# Shaping a nanobody against a Streptomyces DUF3846 protein

The target is a DUF3846 domain-containing protein from Streptomyces, possibly one domain of a longer chain, and the binder is a 112-residue nanobody.

Target sequence: MPATNLALVIRPDASFDVIDWPEEMRSTLYTLYTALRCDHVDVVDVSPELSMWLDGSGITIGVPIDVPATKLYAVANGRAHQFYYGTVVITGGVDRHGDTIGLTREQCEMVLGMIGIEIPEIPHQHTK

Starting nanobody: EVQLVESGGGLVQAGGSLRLSCVASGINISNDFLAWYRQPPGNERDWVATILLGRTFYADSVKGRFTVSRDNAKNTLYLQMNSLEPEDTATYYCWDLDHQIWGQGTLVTVSS

Predicted complex (target, then binder):
Amino acid sequence: MPATNLALVIRPDASFDVIDWPEEMRSTLYTLYTALRCDHVDVVDVSPELSMWLDGSGITIGVPIDVPATKLYAVANGRAHQFYYGTVVITGGVDRHGDTIGLTREQCEMVLGMIGIEIPEIPHQHTK
Amino acid sequence: EVQLVESGGGLVQAGGSLRLSCVASGINISNDFLAWYRQPPGNERDWVATILLGRTFYADSVKGRFTVSRDNAKNTLYLQMNSLEPEDTATYYCWDLDHQIWGQGTLVTVSS
Repeated sequence: MPATNLALVIRPDASFDVIDWPEEMRSTLYTLYTALRCDHVDVVDVSPELSMWLDGSGITIGVPIDVPATKLYAVANGRAHQFYYGTVVITGGVDRHGDTIGLTREQCEMVLGMIGIEIPEIPHQHTK
Repeated sequence: EVQLVESGGGLVQAGGSLRLSCVASGINISNDFLAWYRQPPGNERDWVATILLGRTFYADSVKGRFTVSRDNAKNTLYLQMNSLEPEDTATYYCWDLDHQIWGQGTLVTVSS
């Protein structure tokens, strides 16, 4: 099975980063807080294989719509009228223990392809 | 100037059909998340349909009756509305998520 050691940061300006998803579960919140620049997070189930993490404050006034995240939710979940705001982090689903898993390289490419972002390669595979 | 302009609304009897158009100018909508919303008299604006990357999505109330489509050569979004019901009476708006702009709306009145 390919490693599930990645996550995607997706921003309202359509920029993205592929980041490491830690092996140790106690480090996952720190990863999310750092990427989202917040101290509380919420999670939305995008599909059985994908979770979307966002600032848990619930404040959207003055926060730009995250167009790529909204598009991803529409394509993957099938609900095209739910909007998301600010930076989000995309991870995998949950394992049999309920712990959030990361993304494989293939999943990162699939997510970016779903929302129309063309990436010829994913940086995580630089360990050649 | 960037704008979306809806047309094709009017008075129609229940069971009839209308096709709405939304012509974009100042922007290219070929790859955009495009949607139709409607606002019934005295009510909130409700989602109707979306087209994105060749996929279409519909509110439950319009599935099987409405079809959203896009003509990239004409830079135009369409809504084909069949089997219209009085409950479909509303001002219909097109919306572009990528550019975050609304049209001015076109009124559809469905009489029984």

Residues are numbered sequentially along each chain, not by an antibody scheme. Every structure and verdict here comes from computation, and no affinity has been measured.

The starting design sits on a helix of the target and the loop that follows it. In the binder's CDR1, Phe33 rests against the target's Lys71 and Ala80. From CDR2, Thr50 meets Ala80, Leu52 covers Lys71 and Val75, Arg55 leans on Val75 and hydrogen-bonds to its backbone, and Phe57 lies across Ala74, Gly78 and Ala80.

In CDR3, Trp95 meets the target's Phe83, Leu97 nestles against Ile65, Val67 and Thr70, and Asp98 forms a salt bridge with Lys71. The framework contributes Trp47, against the target's His81. All the changes below are to the binder, and each candidate is built on the running best.

## Candidate 1

Phe33Glu + Leu97Tyr + Asp98Trp is far less likely to bind than the start, by the model. No reliable pose emerges, so only the old contacts can guide us. Those suggest several costs: a charge replaces the ring beside the target's Ala80, a bulkier residue faces Ile65 and Val67, and Lys71 loses its acidic partner.

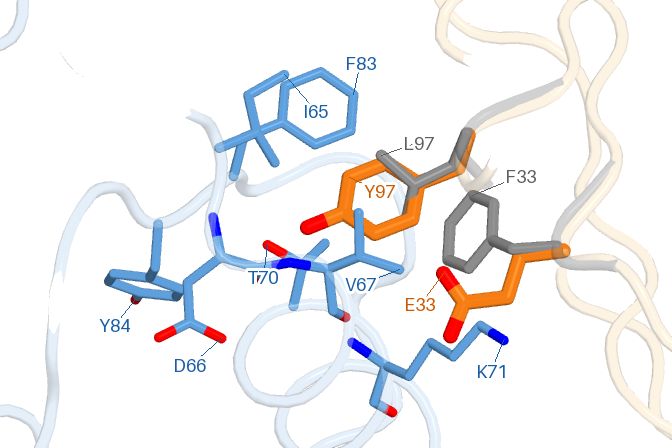
Phe33Glu and Leu97Tyr, overlaid on the earlier pose near Ile65, Val67 and Lys71, with old side chains gray, new ones orange and target residues blue. Only one of the repeated predictions is pictured each time, with dashes for its possible hydrogen bonds; the text goes by what most predictions agree on, which may be fewer bonds.

## Candidate 2

Phe57Leu + Asp98Pro is far inferior by the score, and the model cannot place it with confidence. Leucine lacks the flat face that Phe57 lays over the target's Ala74, Gly78 and Ala80. Proline removes the salt bridge to Lys71 and restricts the CDR3 backbone. Either could be responsible.

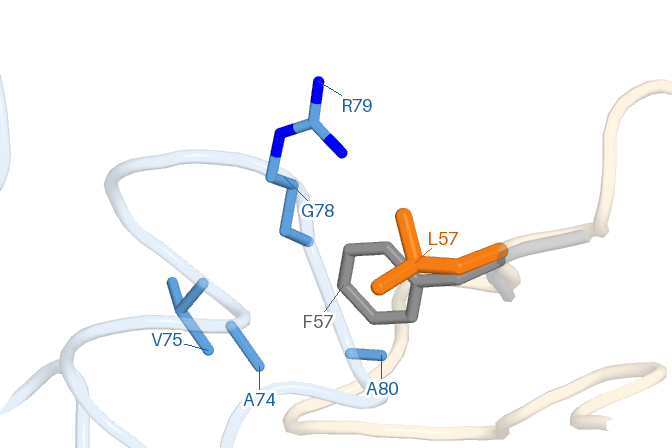
Phe57Leu, overlaid on the earlier pose beside the target's Ala74, Gly78 and Ala80.

## Candidate 3

With Phe33Ser + Leu52Asn, the model finds binding much less likely and settles on no clear pose. Both original residues touch the target's Lys71, whose long hydrocarbon stem offers a greasy surface. Smaller or more polar replacements probably cover it poorly, along with nearby Val75 and Ala80.

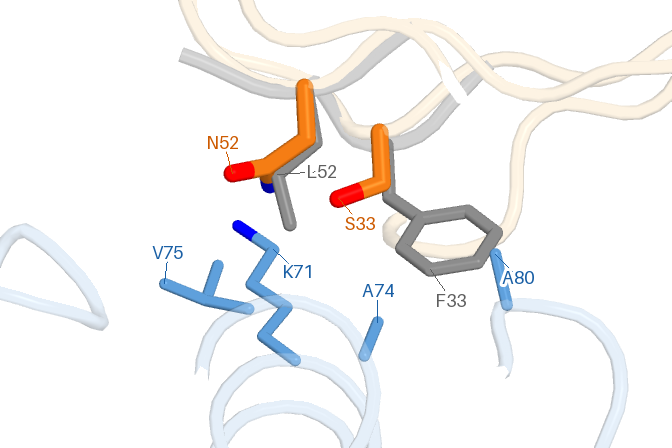
Leu52Asn and Phe33Ser, overlaid on the earlier pose near the target's Lys71, Val75 and Ala80.

## Candidate 4

Leu97Val + Asp98Ile falls far below the running best by the score. With no dependable pose, the explanation is an inference. Valine is shorter than leucine and may not span the target's Ile65, Val67 and Thr70, while isoleucine has no charge to offer Lys71.

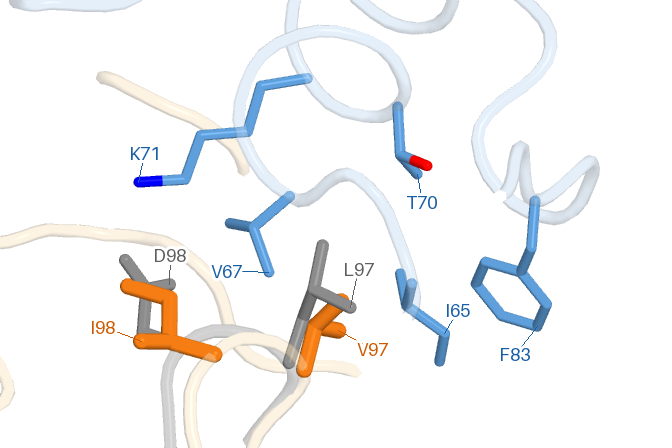
Leu97Val and Asp98Ile, overlaid on the earlier pose by the target's Ile65, Val67, Thr70 and Lys71.

## Candidate 5

Asp98Glu + Gln100Leu is less likely to bind, by the model, and its placement is uncertain. Glutamate keeps the negative charge but adds a carbon, so the pairing with the target's Lys71 may depend on reach as well as charge. Gln100 only grazes Ile65 and Val67, though its replacement could also contribute.

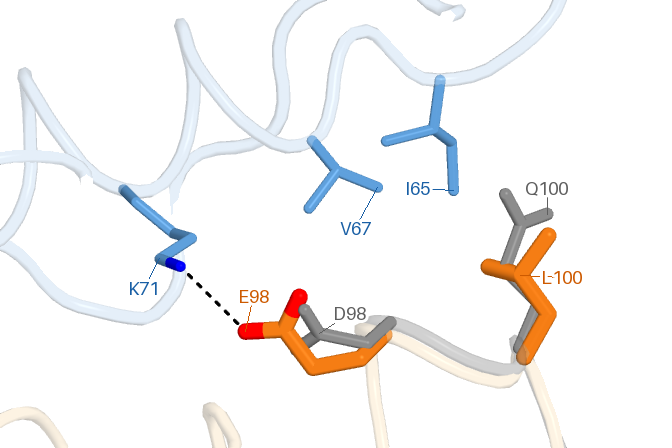
Asp98Glu and Gln100Leu near the target's Ile65, Val67 and Lys71.

## Candidate 6

The score rates Thr50Glu + Gln100Ser as far inferior, and no trustworthy pose appears. Thr50 sits against the target's Ala80, which cannot compensate a charge. Pushing a longer, acidic side chain into that spot seems a likelier problem than trimming the peripheral Gln100.

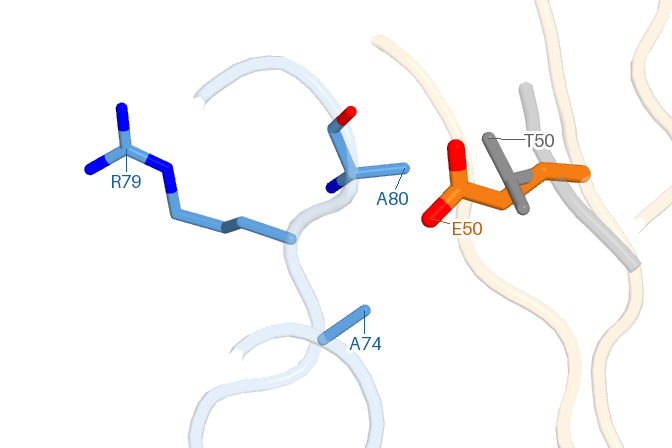
Thr50Glu beside the target's Ala74, Arg79 and Ala80.

## Candidate 7

Phe33Met + Gln100Thr is about level with the running best by the score. Flexible, nonpolar methionine takes over the ring's contacts with the target's Lys71 and Ala80, and Thr100 just brushes Ile65. Position 33 apparently need not be aromatic, but the starting design stays in place.

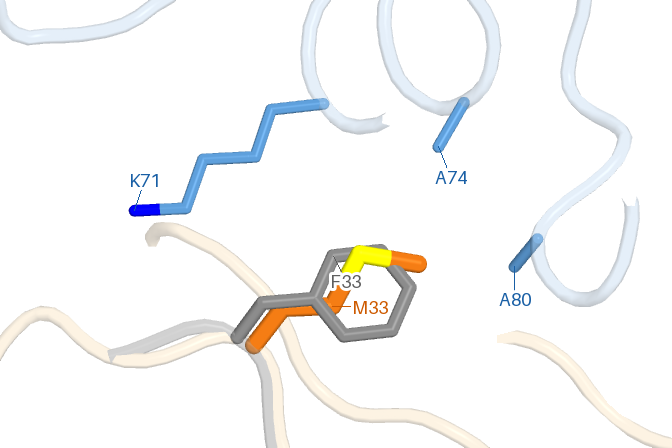
Phe33Met next to the target's Lys71, Ala74 and Ala80.

## Candidate 8

For Arg55His + Phe57Ile + Asp98Ser, binding is far less likely by the model, which offers no firm pose. Histidine may not reach the backbone of the target's Val75 as arginine does. The candidate also gives up the ring over Gly78 and the charge facing Lys71, so the causes cannot be separated.

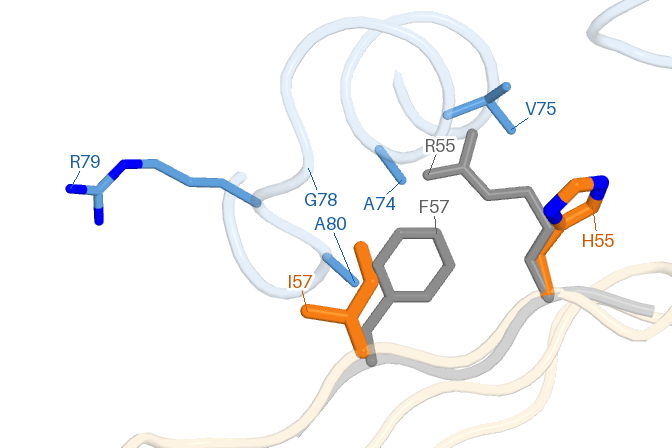
Phe57Ile and Arg55His, overlaid on the earlier pose near the target's Ala74, Val75 and Gly78.

## Candidate 9

Phe33Met + Leu53Tyr + Phe57Tyr is more likely to bind, by the model, and becomes the running best with all three changes carried forward. Tyr57 keeps the ring's contacts with the target's Ala74, Gly78 and Ala80 and adds a hydrogen bond to the Ala74 backbone. Where Leu53 only skimmed Met114, Tyr53 hydrogen-bonds to the backbone of Ile115. Met33 touches Thr70 as well as Lys71 and Ala80.

The binder's Arg55 loses its hydrogen bond to Val75. Since Met33 was part of a neutral candidate, the tyrosines are plausible sources of the gain, though neither is tested alone.

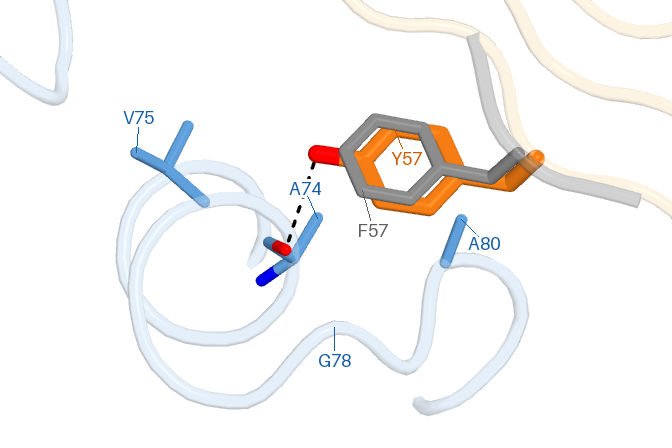
Phe57Tyr beside the target's Ala74, Val75, Gly78 and Ala80.

## Candidate 10

Asn31Arg + Tyr57Phe + Asp98Val is far inferior to the new running best by the score, with no convincing pose. The binder's Asn31 makes a backbone hydrogen bond to the target's Lys71. Putting arginine there while removing Asp98 probably makes the lysine's surroundings too positive. Phe57 also lacks the hydroxyl for bonding to Ala74.

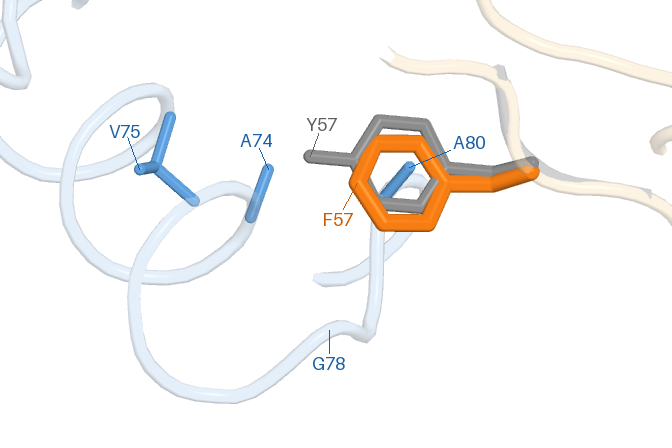
Tyr57Phe, overlaid on the earlier pose near the target's Ala74, Gly78 and Ala80.

## Candidate 11

By the model, Asn31Glu + Met33Glu is much less likely to bind, and its position is unresolved. Acids might seem natural partners for the target's Lys71, but it already pairs with Asp98. Met33 also covers Thr70 and Ala80, where a charge would probably be costly to bury.

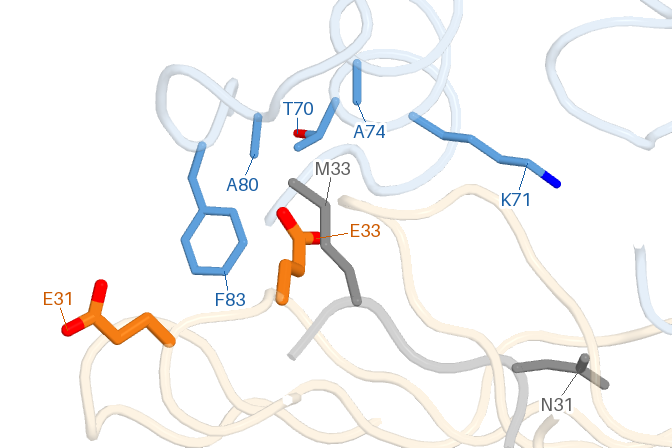
Met33Glu and Asn31Glu near the target's Thr70, Lys71 and Ala80.

## Candidate 12

Asn31Asp + Thr50Phe is inferior by the score. Phe50 reaches beyond the target's Ala80 to Ala74 and Arg79, while the binder's Tyr37 gains a hydrogen bond to the Ala80 backbone and Trp47 meets Arg79.

In exchange, Asp31 has no lasting target contact, Met33 trades Thr70 and Ala80 for Ala74, and Arg55 leaves Val75. The large ring may be shifting the whole fit, so its added contacts need not mean a better interface.

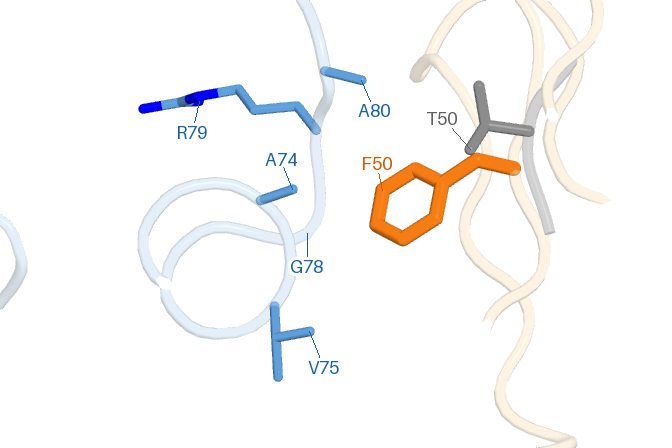
Thr50Phe beside the target's Ala74, Arg79 and Ala80.

## Candidate 13

Met33Ile + Tyr57His makes binding far less likely, by the model, and leaves the pose in doubt. Isoleucine branches close to the backbone and may fit less easily than methionine against the target's Lys71 and Ala80. Histidine keeps a ring at 57 but is probably too short to reproduce tyrosine's bond to Ala74.

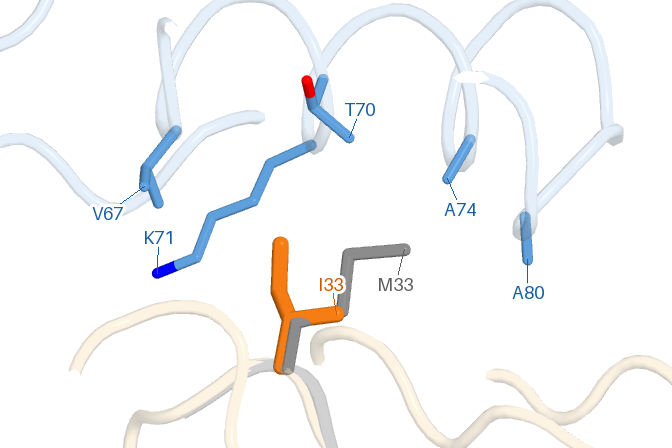
Met33Ile, overlaid on the earlier pose near the target's Thr70, Lys71 and Ala80.

## Candidate 14

Leu97Arg + Asp98Asn comes out far inferior by the score, without a credible pose. Arginine brings a charge to the mostly nonpolar patch of the target's Ile65, Val67 and Thr70. Asparagine keeps aspartate's shape but cannot form a salt bridge. Together they likely make CDR3 a poor neighbor for Lys71.

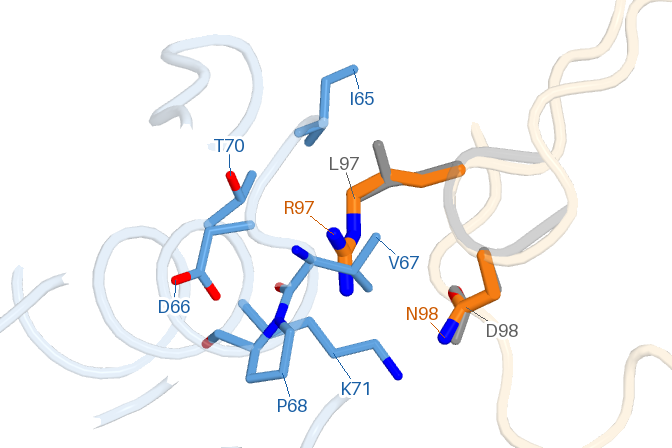
Leu97Arg and Asp98Asn, overlaid on the earlier pose by the target's Ile65, Val67 and Lys71.

## Candidate 15

The model considers Thr50Ile + Tyr57Phe far less likely to bind and cannot seat it reliably. Each change removes a hydroxyl, and isoleucine adds bulk beside the target's Ala80. Phe57 was compatible with the starting pose, which casts suspicion on Ile50, though the old contacts do not explain so large a drop.

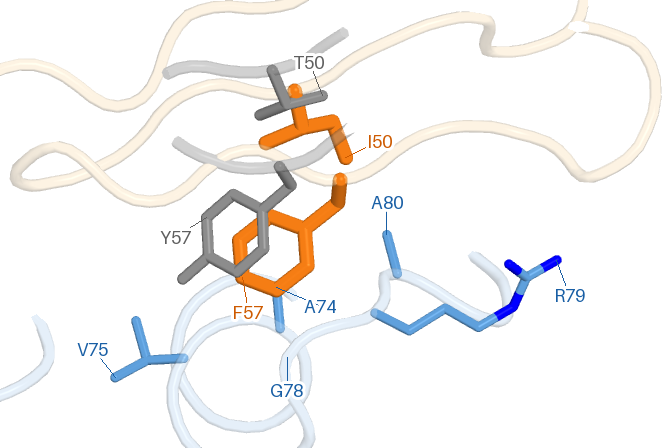
Tyr57Phe and Thr50Ile near the target's Ala74, Gly78 and Ala80.

## Candidate 16

Tyr53Leu + Tyr57Phe + Gln100Asp is inferior by the score. Phe57 still covers the target's Ala74, Gly78 and Ala80, but the hydrogen bond to Ala74 is gone. Leu53 loses the bond to Ile115 and only grazes Met114 and Gly116, while Asp100 makes no consistent contact.

The binder's Arg55 recovers its bond to Val75, apparently without making up the difference. This supports a role for the tyrosines, although Asp100 clouds the comparison.

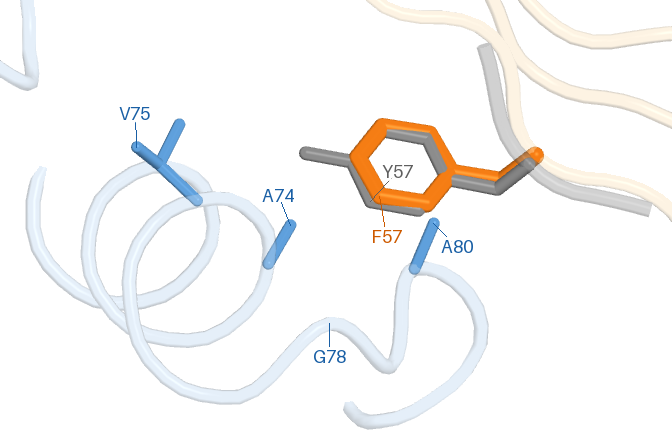
Tyr57Phe beside the target's Ala74, Val75, Gly78 and Ala80.

## Candidate 17

With Tyr53Trp + Tyr57Leu + Leu97Phe, binding becomes much less likely by the model, and no pose is well supported. Both tyrosine hydroxyls disappear, as does the flat ring over the target's Gly78. Phenylalanine may also be too broad for leucine's place against Ile65, Val67 and Thr70.

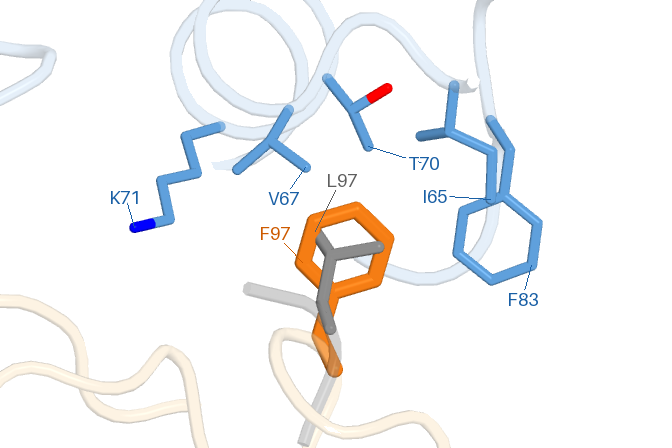
Leu97Phe near the target's Ile65, Val67 and Thr70.

## Candidate 18

Met33Tyr + Arg55Tyr is superior by the score, and both changes join the running best. Tyr33 gives up methionine's contacts with the target's Thr70 and Lys71, keeps Ala80, reaches Phe83 and hydrogen-bonds to the backbone of His81. Tyr55 rests on Val75, as arginine did.

Elsewhere in the binder, Tyr37 now touches and hydrogen-bonds to His81, and Tyr57 extends to Arg79. A closer fit to the target's loop is a plausible explanation, though the two changes share the credit.

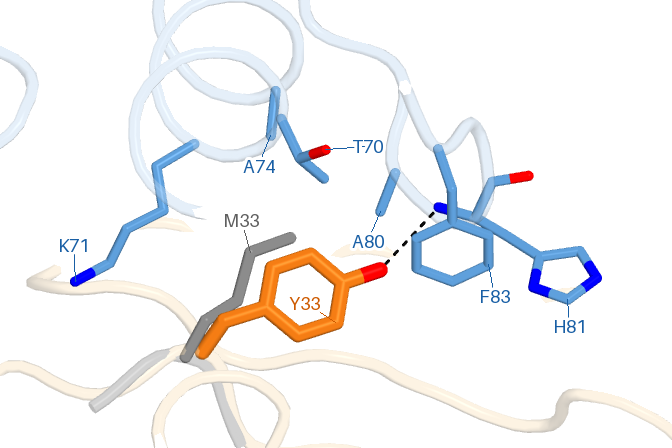
Met33Tyr among the target's Lys71, Ala80, His81 and Phe83.

## Candidate 19

Tyr33Leu + Leu97Ile is far less likely to bind, by the model. Leu33 touches the target's Lys71 in place of Ala80, His81 and Phe83. Ile97 meets Phe83 and leaves Ile65, Val67 and Thr70. The binder's Tyr37 also loses His81, and Leu52 loses Val75. Even with both positions still hydrophobic, the altered shapes seem to unsettle much of the interface.

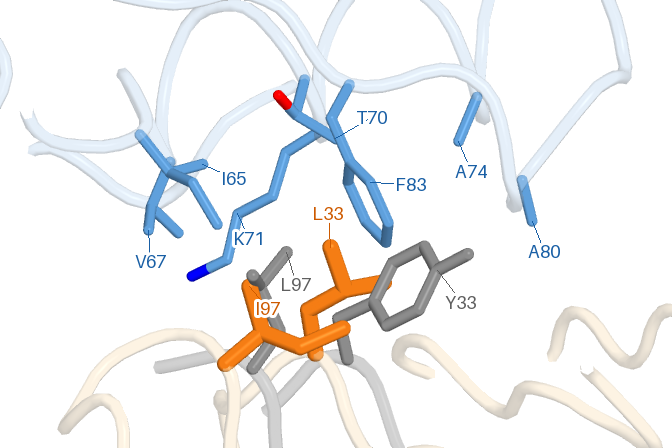
Tyr33Leu and Leu97Ile near the target's Val67, Lys71, Ala80 and Phe83.

## What this target wants

The best design overall is candidate 18, which carries Phe33Tyr + Leu53Tyr + Arg55Tyr + Phe57Tyr relative to the start. It is far superior to the start by the score, and its predicted interface is confident.

Final nanobody: EVQLVESGGGLVQAGGSLRLSCVASGINISNDYLAWYRQPPGNERDWVATILYGYTYYADSVKGRFTVSRDNAKNTLYLQMNSLEPEDTATYYCWDLDHQIWGQGTLVTVSS

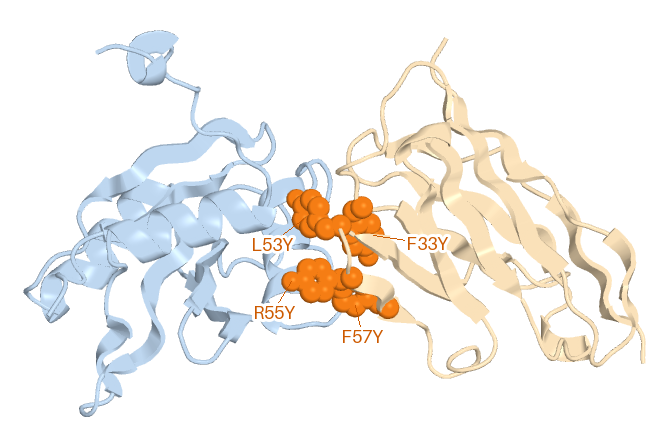
The final complex, with the target pale blue, the binder pale orange and side chains that differ from the start as orange spheres.

The predictions favor tyrosine at binder positions 33 and 57, where a ring can cover the target's small residues around Ala80 while hydrogen-bonding to the backbone of His81 or Ala74. Framework residues Tyr37 and Trp47 back this up at His81, and Trp95 covers Phe83. Leu52, Tyr53 and Tyr55 gather on Val75. Tyr53's earlier bond to Ile115 is absent from the final model, so that bond appears dispensable.

They also favor keeping small Thr50 against the target's Ala80, Leu97 against Ile65, Val67 and Thr70, and both Asp98 and Asn31 by Lys71. Every candidate that alters one of these scores lower, though always with other changes alongside. Position 100 contributes little contact.

The choices to avoid, by these predictions, are a charge at 31, 33, 50 or 97, extra bulk at 50, loss of the aromatic ring at 57, a differently shaped hydrophobe at 97, and giving up the short acidic side chain at 98.